The target is an archaeal CBS domain-containing protein.

Target sequence: MQIKDIMCDDVVSVSPDASVKEAAKKMRDGNCGTVAVIEDGRLVGMLNDRQIAVNVVAGGRNPSRVQVGEVMSKRLVTSTPEMDIIDAAKIMGKHHFRRLPVVDREHHLRGIVSICDLSRPLKEYTDSVLDELIRERPTRPARFGESQTMPQWMFA

Starting binder sequence: MRRRRREMIDELEKMKRKVEKRMKLVEERMKKNHGNGHGKKHLKYALKKLKFLKKILKILLDILKSD

All structures and binding effects described here, however plausible, are computed predictions rather than measurements.

## Mutant 1

Met15Ile + Leu53Thr + Leu60Ser + Leu64Tyr alters both binder helices. Met15 touches target Lys123 and Thr126; the leucines meet target Ile115, Leu122, Tyr125 and Val129, among others. If you make these substitutions, predicted binding goes down, and the starting design remains the reference. No reliable pose emerges, possibly because small polar side chains cover this hydrophobic surface poorly.

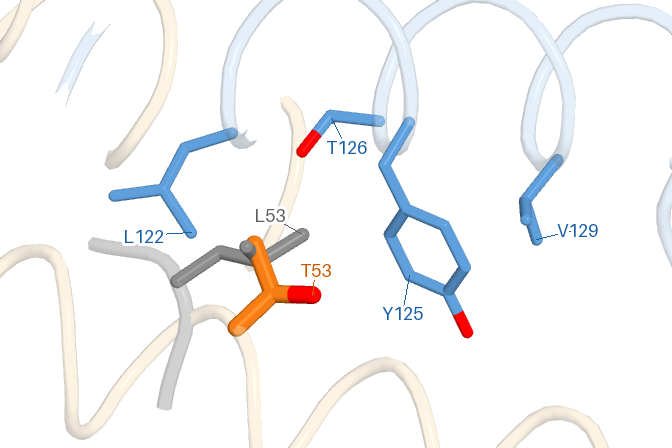
Leu53Thr near target Leu122, Tyr125, Thr126 and Val129, with the old side chain gray, the new one orange and target residues blue. Only one of the repeated predictions is pictured each time, with dashes for its possible hydrogen bonds; the text goes by what most predictions agree on, which may be fewer bonds.

## Mutant 2

In Arg22Tyr + Ile63Thr, the outgoing arginine lies against target Leu130 and Ile134, the isoleucine against target Met92, Gly93, Arg98 and Ile115. For this mutant, computed binding strength grows, making it the reference. Tyr22 reaches target Met150 and Met154 and hydrogen-bonds to the target's Thr149 backbone. Thr63 meets target His96 and makes a backbone hydrogen bond with target Arg98. Either substitution could explain the gain.

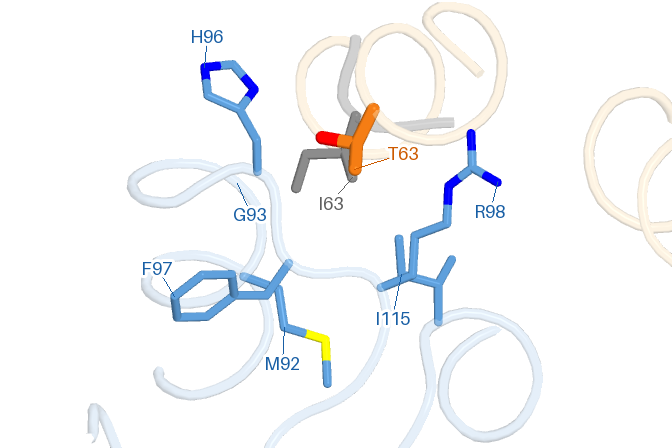
Ile63Thr among target Met92, Gly93, His96, Arg98 and Ile115.

## Mutant 3

Next comes Arg5Tyr + Leu50Met + Phe52Tyr + Leu57Asp. Arg5 sits near target Arg98, Leu50 touches target Val129, Phe52 rests on target Ile86 and Lys90, and Leu57 grazes target Leu122. Swapped into the reference, the set severely impairs predicted binding and is dropped. The binder cannot be placed reliably; the cost of burying a charge at Asp57 is one possible cause.

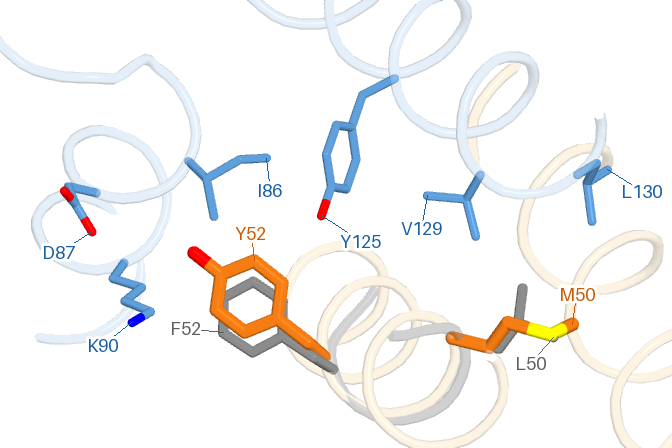
Phe52Tyr and Leu50Met laid onto the reference pose, near target Ile86, Lys90, Tyr125 and Val129.

## Mutant 4

Leu64Phe enlarges a residue that contacts target Ile115 and makes a backbone hydrogen bond with target Arg98. Following this substitution, the modelled complex is less stable, so leucine stays. Without a dependable pose the cause is uncertain, but a rigid ring may fit poorly here.

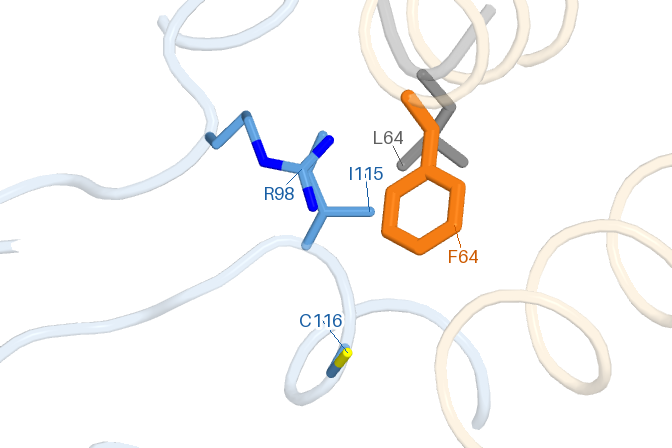
Leu64Phe beside target Arg98, Ile115 and Cys116.

## Mutant 5

Ile59Gln puts an amide where isoleucine lies over target Gly93. Under this substitution, the predicted interface becomes stronger, and the mutant becomes the reference. Gln59 keeps that contact, while binder Ile56 and Leu60 gain packing against target Ala89 and Met92, and Thr63 hydrogen-bonds to target His96. Removing a branch next to the backbone may let the helix settle more closely.

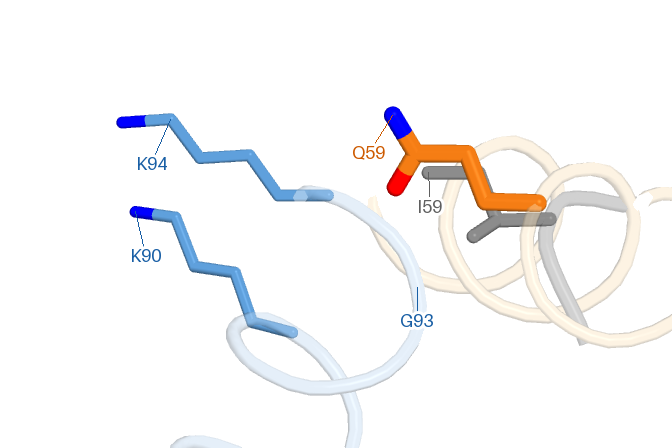
Ile59Gln near target Lys90, Gly93 and Lys94.

## Mutant 6

Before Arg5Glu + Met15Tyr + Tyr45Arg + Ile56Leu, Arg5 faces the like charge of target Arg98, Met15 touches target Leu122 and Lys123, Tyr45 has no steady partner, and Ile56 meets target Ala89 and Lys90. Taken together, the substitutions appear to favor binding in the model and are carried forward.

Glu5 now forms a salt bridge with target Arg98, and neighboring Arg4 gains one with target Asp117. The other three substituted residues find no new partners. Turning repulsion into attraction probably helps, although no mutant isolates it.

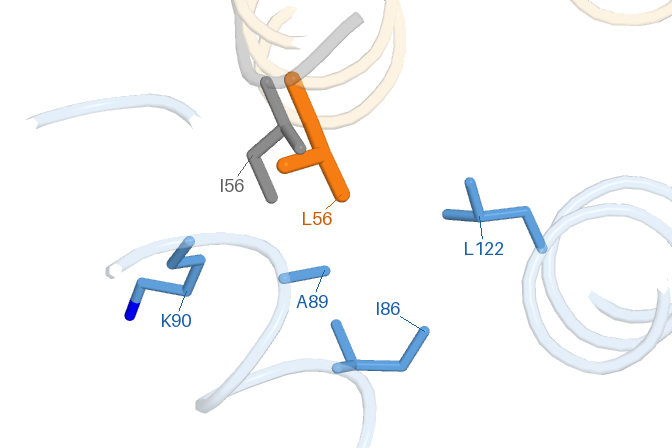
Ile56Leu among target Ile86, Ala89, Lys90 and Leu122.

## Mutant 7

In Tyr22Arg + Arg29Gln + Leu64Val + Ser66Gly, Tyr22 starts against target Leu130, Leu133 and Met154, Arg29 against target Trp153, and the other two in backbone hydrogen bonds with target Arg98. If you make these substitutions, predicted binding roughly stays put, and the reference is unchanged. Arg22 hydrogen-bonds to the target's Leu130 backbone and Gln29 to target Arg137, while Val64 preserves leucine's contacts. The new bonds may offset lost aromatic packing.

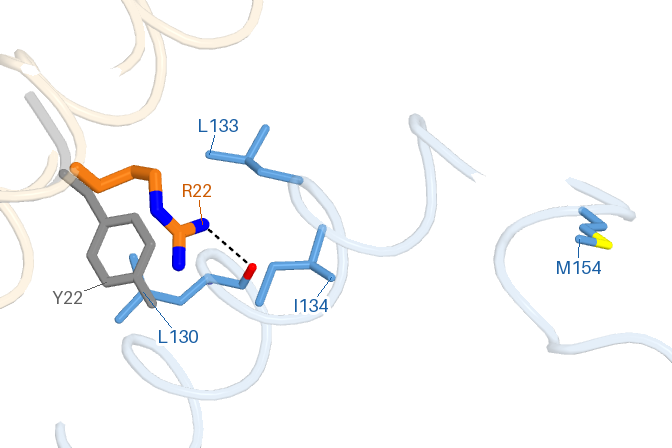
Tyr22Arg near target Leu130, Leu133, Ile134 and Met154.

## Mutant 8

Lys32Tyr + Leu50Ser + Gln59Glu + Leu64Tyr replaces residues touching target Ala156 (faintly), Leu133, Gly93 and Ile115, respectively. For this mutant, computed binding strength shrinks, and it is set aside. The binder shifts, Ser50 leaves target Leu133, and Tyr64 lacks the backbone bond with target Arg98. Both lost hydrophobic packing and another ring at position 64 are plausible causes.

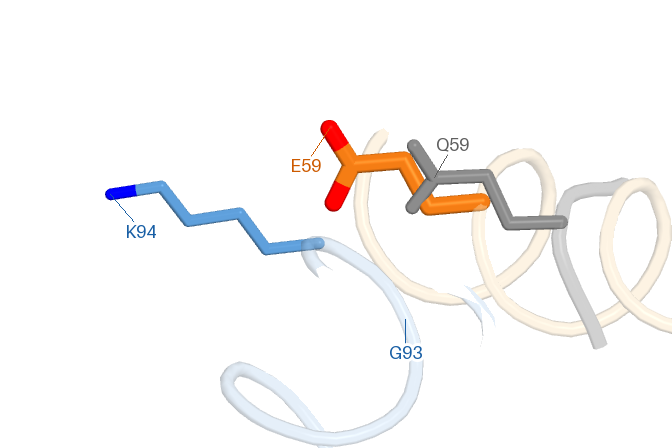
Gln59Glu beside target Gly93 and Lys94.

## Mutant 9

Glu7Arg reverses the charge of a first-helix residue with no lasting target contact. Swapped into the reference, it does not appreciably alter predicted binding and is not kept. Arg7 finds no partner either, which probably explains the tolerance.

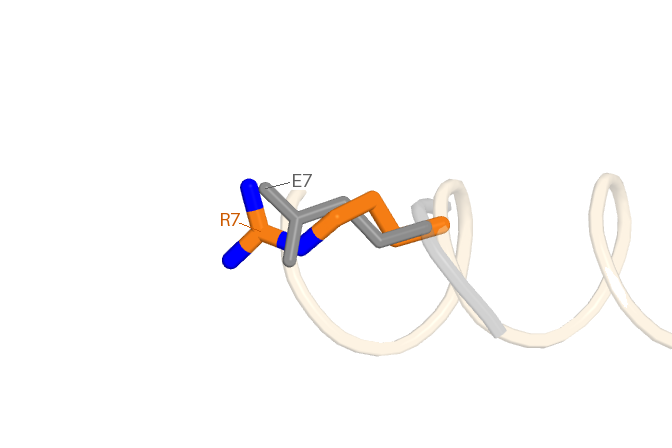
Glu7Arg, with no target residue close enough to draw.

## Mutant 10

Arg29Glu reverses a charge late in the first helix, where arginine leans on target Trp153. Following the substitution, the modelled complex is about equally stable, so the reference stands. Glu29 has no steady contact, but binder His42 gains a hydrogen bond to target Glu136, perhaps helping to balance the lost packing.

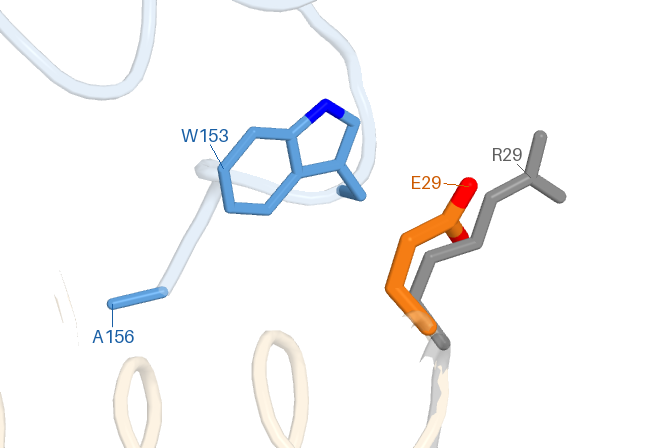
Arg29Glu near target Trp153 and Ala156.

## Mutant 11

Leu25Ile moves the branch of a side chain that only brushes target Met154. Under this substitution, the predicted interface becomes neither clearly stronger nor weaker, and leucine remains. Ile25 makes no persistent contact, but there was probably little to lose.

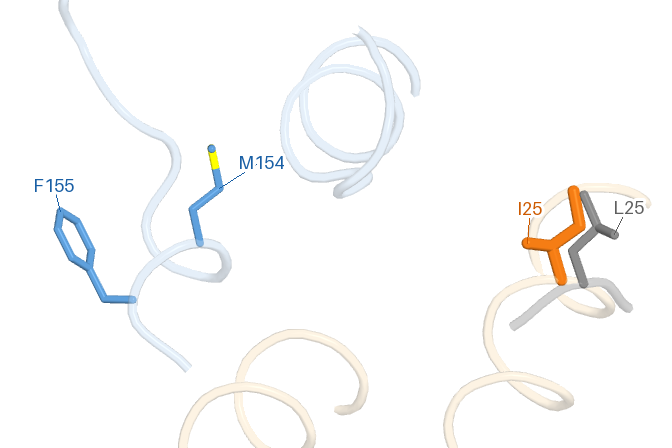
Leu25Ile beside target Met154 and Phe155.

## Mutant 12

Asp62Asn removes a second-helix charge that just reaches target His96. Taken on its own, it appears binding-neutral in the model and is not adopted. Asn62 has no steady partner, suggesting that this peripheral charge contributes little.

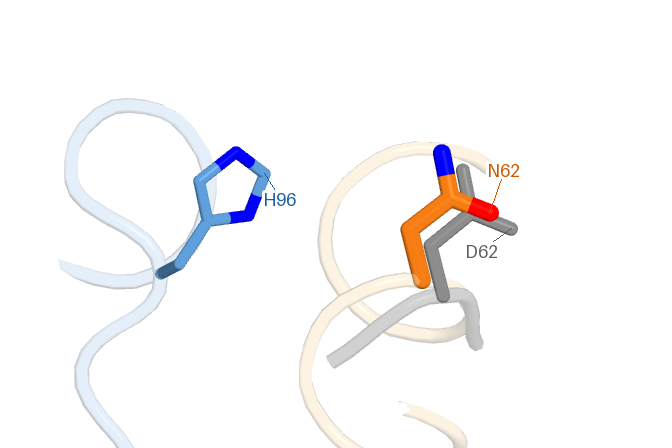
Asp62Asn beside target His96.

## Mutant 13

Leu12Met lengthens a first-helix residue that skims target Leu122. If you make this substitution, predicted binding goes down, so Leu12 stays. Met12 only grazes target Ile115 and Leu122, while binder Met8, Glu11 and Leu60 lose contacts with target Leu118, Ser119 and Leu122, respectively. Other contacts form, but leucine may be better at holding its neighbors in place.

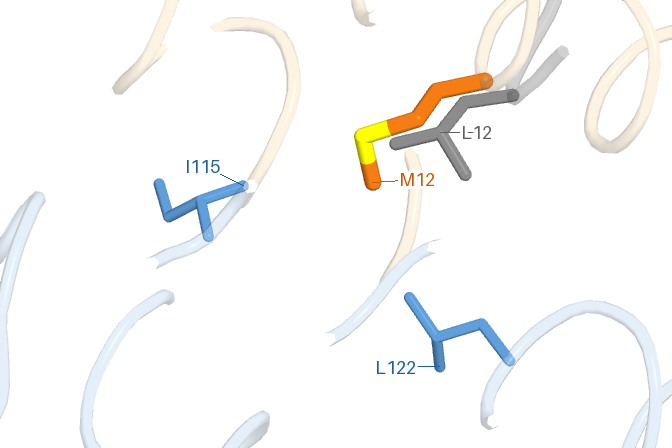
Leu12Met near target Ile115 and Leu122.

## Mutant 14

In Met8Thr + Ile9Ala + Asn36Asp + Asp67Asn, only Met8 starts with substantial contacts, to target Ile115, Cys116, Leu118 and Ser119. For this mutant, computed binding strength persists at about the same level, and the reference is retained. Thr8 still reaches target Ile115 and Cys116, and a salt bridge from binder Lys18 to target Asp127 may compensate for the smaller footprint.

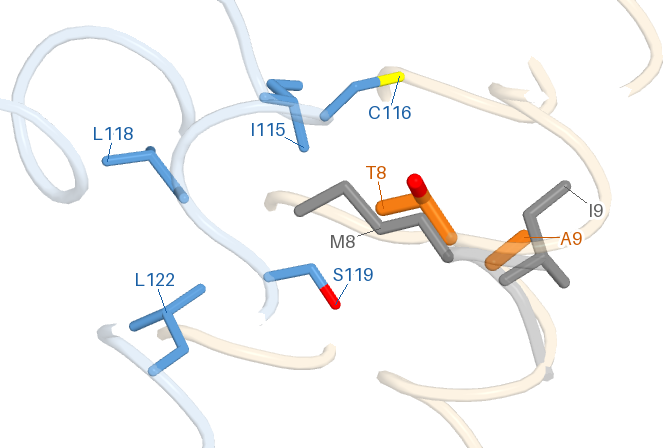
Met8Thr and Ile9Ala near target Ile115, Cys116, Leu118 and Ser119.

## Mutant 15

Before Tyr22Trp + Arg29Glu + His42Thr + Ala46Gln, Tyr22 covers target Leu130, Leu133 and Met154, Arg29 touches target Trp153, His42 lacks a steady partner, and Ala46 meets target Leu133. Swapped into the reference, the set boosts predicted binding and is carried forward.

Trp22 keeps tyrosine's contacts and adds target Ile134 and Arg137. Glu29 forms a salt bridge with that arginine, and Gln46 hydrogen-bonds to target Glu136. The larger ring plausibly suits this broad, mostly hydrophobic patch. Since Arg29Glu alone is neutral, any benefit from it probably depends on its companions.

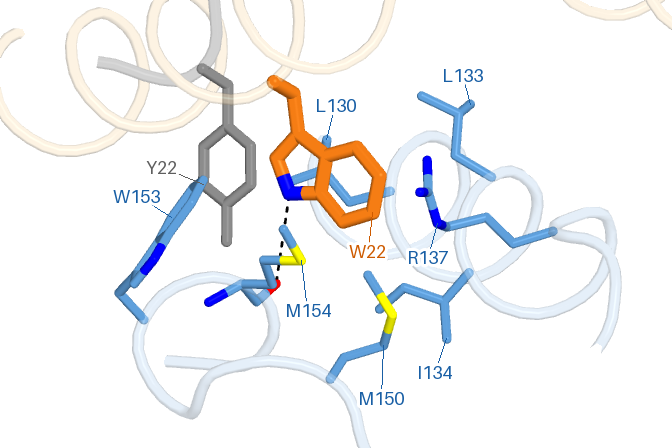
Tyr22Trp among target Leu130, Leu133, Ile134, Arg137 and Met154.

## Mutant 16

In Val19Ala + Leu56Gln + Gln59Tyr + Leu60Met, Val19 initially grazes target Thr126, Leu56 rests on target Ala89 and Lys90, Gln59 on target Gly93, and Leu60 on target Ile115 and Leu122. Following these substitutions, the modelled complex is far less stable, and none is kept. Tyr59 and Met60 add contacts, but Gln56 touches only lightly, the binder shifts, and Glu5 loses its bridge to target Arg98. Added bulk and a polar residue at 56 may unseat the helix.

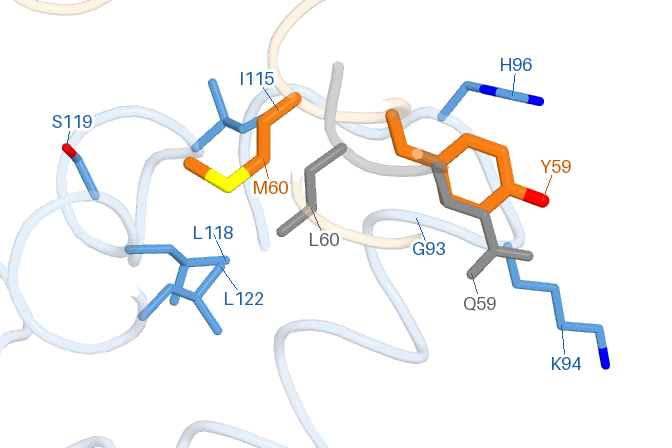
Leu60Met and Gln59Tyr near target Gly93, His96, Ile115 and Leu122.

## Mutant 17

Arg4Met + Lys21Asn + Leu25Ala + Leu64Phe replaces a salt-bridge partner of target Asp117 and residues lying against target Trp153, Met154 and Ile115, respectively. Under these substitutions, the predicted interface becomes weaker, and the reference holds. Met4 and Asn21 disengage, and Ala25 only brushes target Trp153. Phe64 keeps leucine's contacts here, yet is unfavorable alone, so it may share responsibility with those losses.

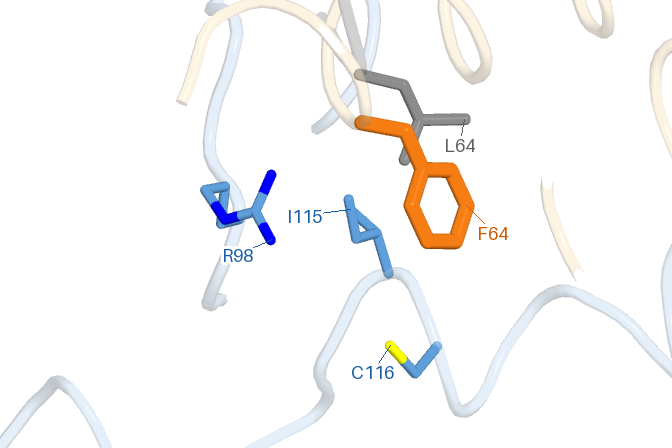
Leu64Phe near target Arg98, Ile115 and Cys116.

## What the target wants

The best design is mutant 15, predicted to bind far better than the start.

Its sequence: MRRREREMIDELEKYKRKVEKWMKLVEEEMKKNHGNGHGKKTLKRQLKKLKFLKKLLKQLLDTLKSD

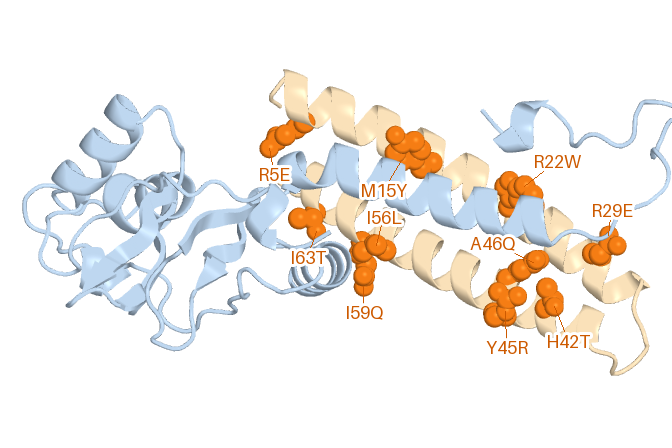
The whole complex, with the target pale blue, the binder pale orange and side chains that differ from the start as orange spheres.

The predictions favor a hydrophobic face on the binder's second helix: Leu50, Phe52, Leu53, Leu56 and Leu60 cover a surface that includes target Ile86, Ala89, Leu122, Val129 and Leu133. On the first helix they favor a large aromatic at 22, over target Leu130, Ile134 and Met154, and a supporting leucine at 12. Glutamine suits binder position 59, and threonine appears to suit 63.

Around this core, the favored design matches charges: binder Arg4, Glu5 and Glu29 pair with target Asp117, Arg98 and Arg137, while binder Arg45, Gln46 and Lys49 engage target Glu132 or Glu136. Most of these preferences come from grouped substitutions or modelled contacts, so their individual worth is uncertain.

The predictions argue against aromatic rings at binder position 64, methionine at 12 and, less directly, polar replacements for the second helix's leucines at 50, 53, 56, 57 and 60.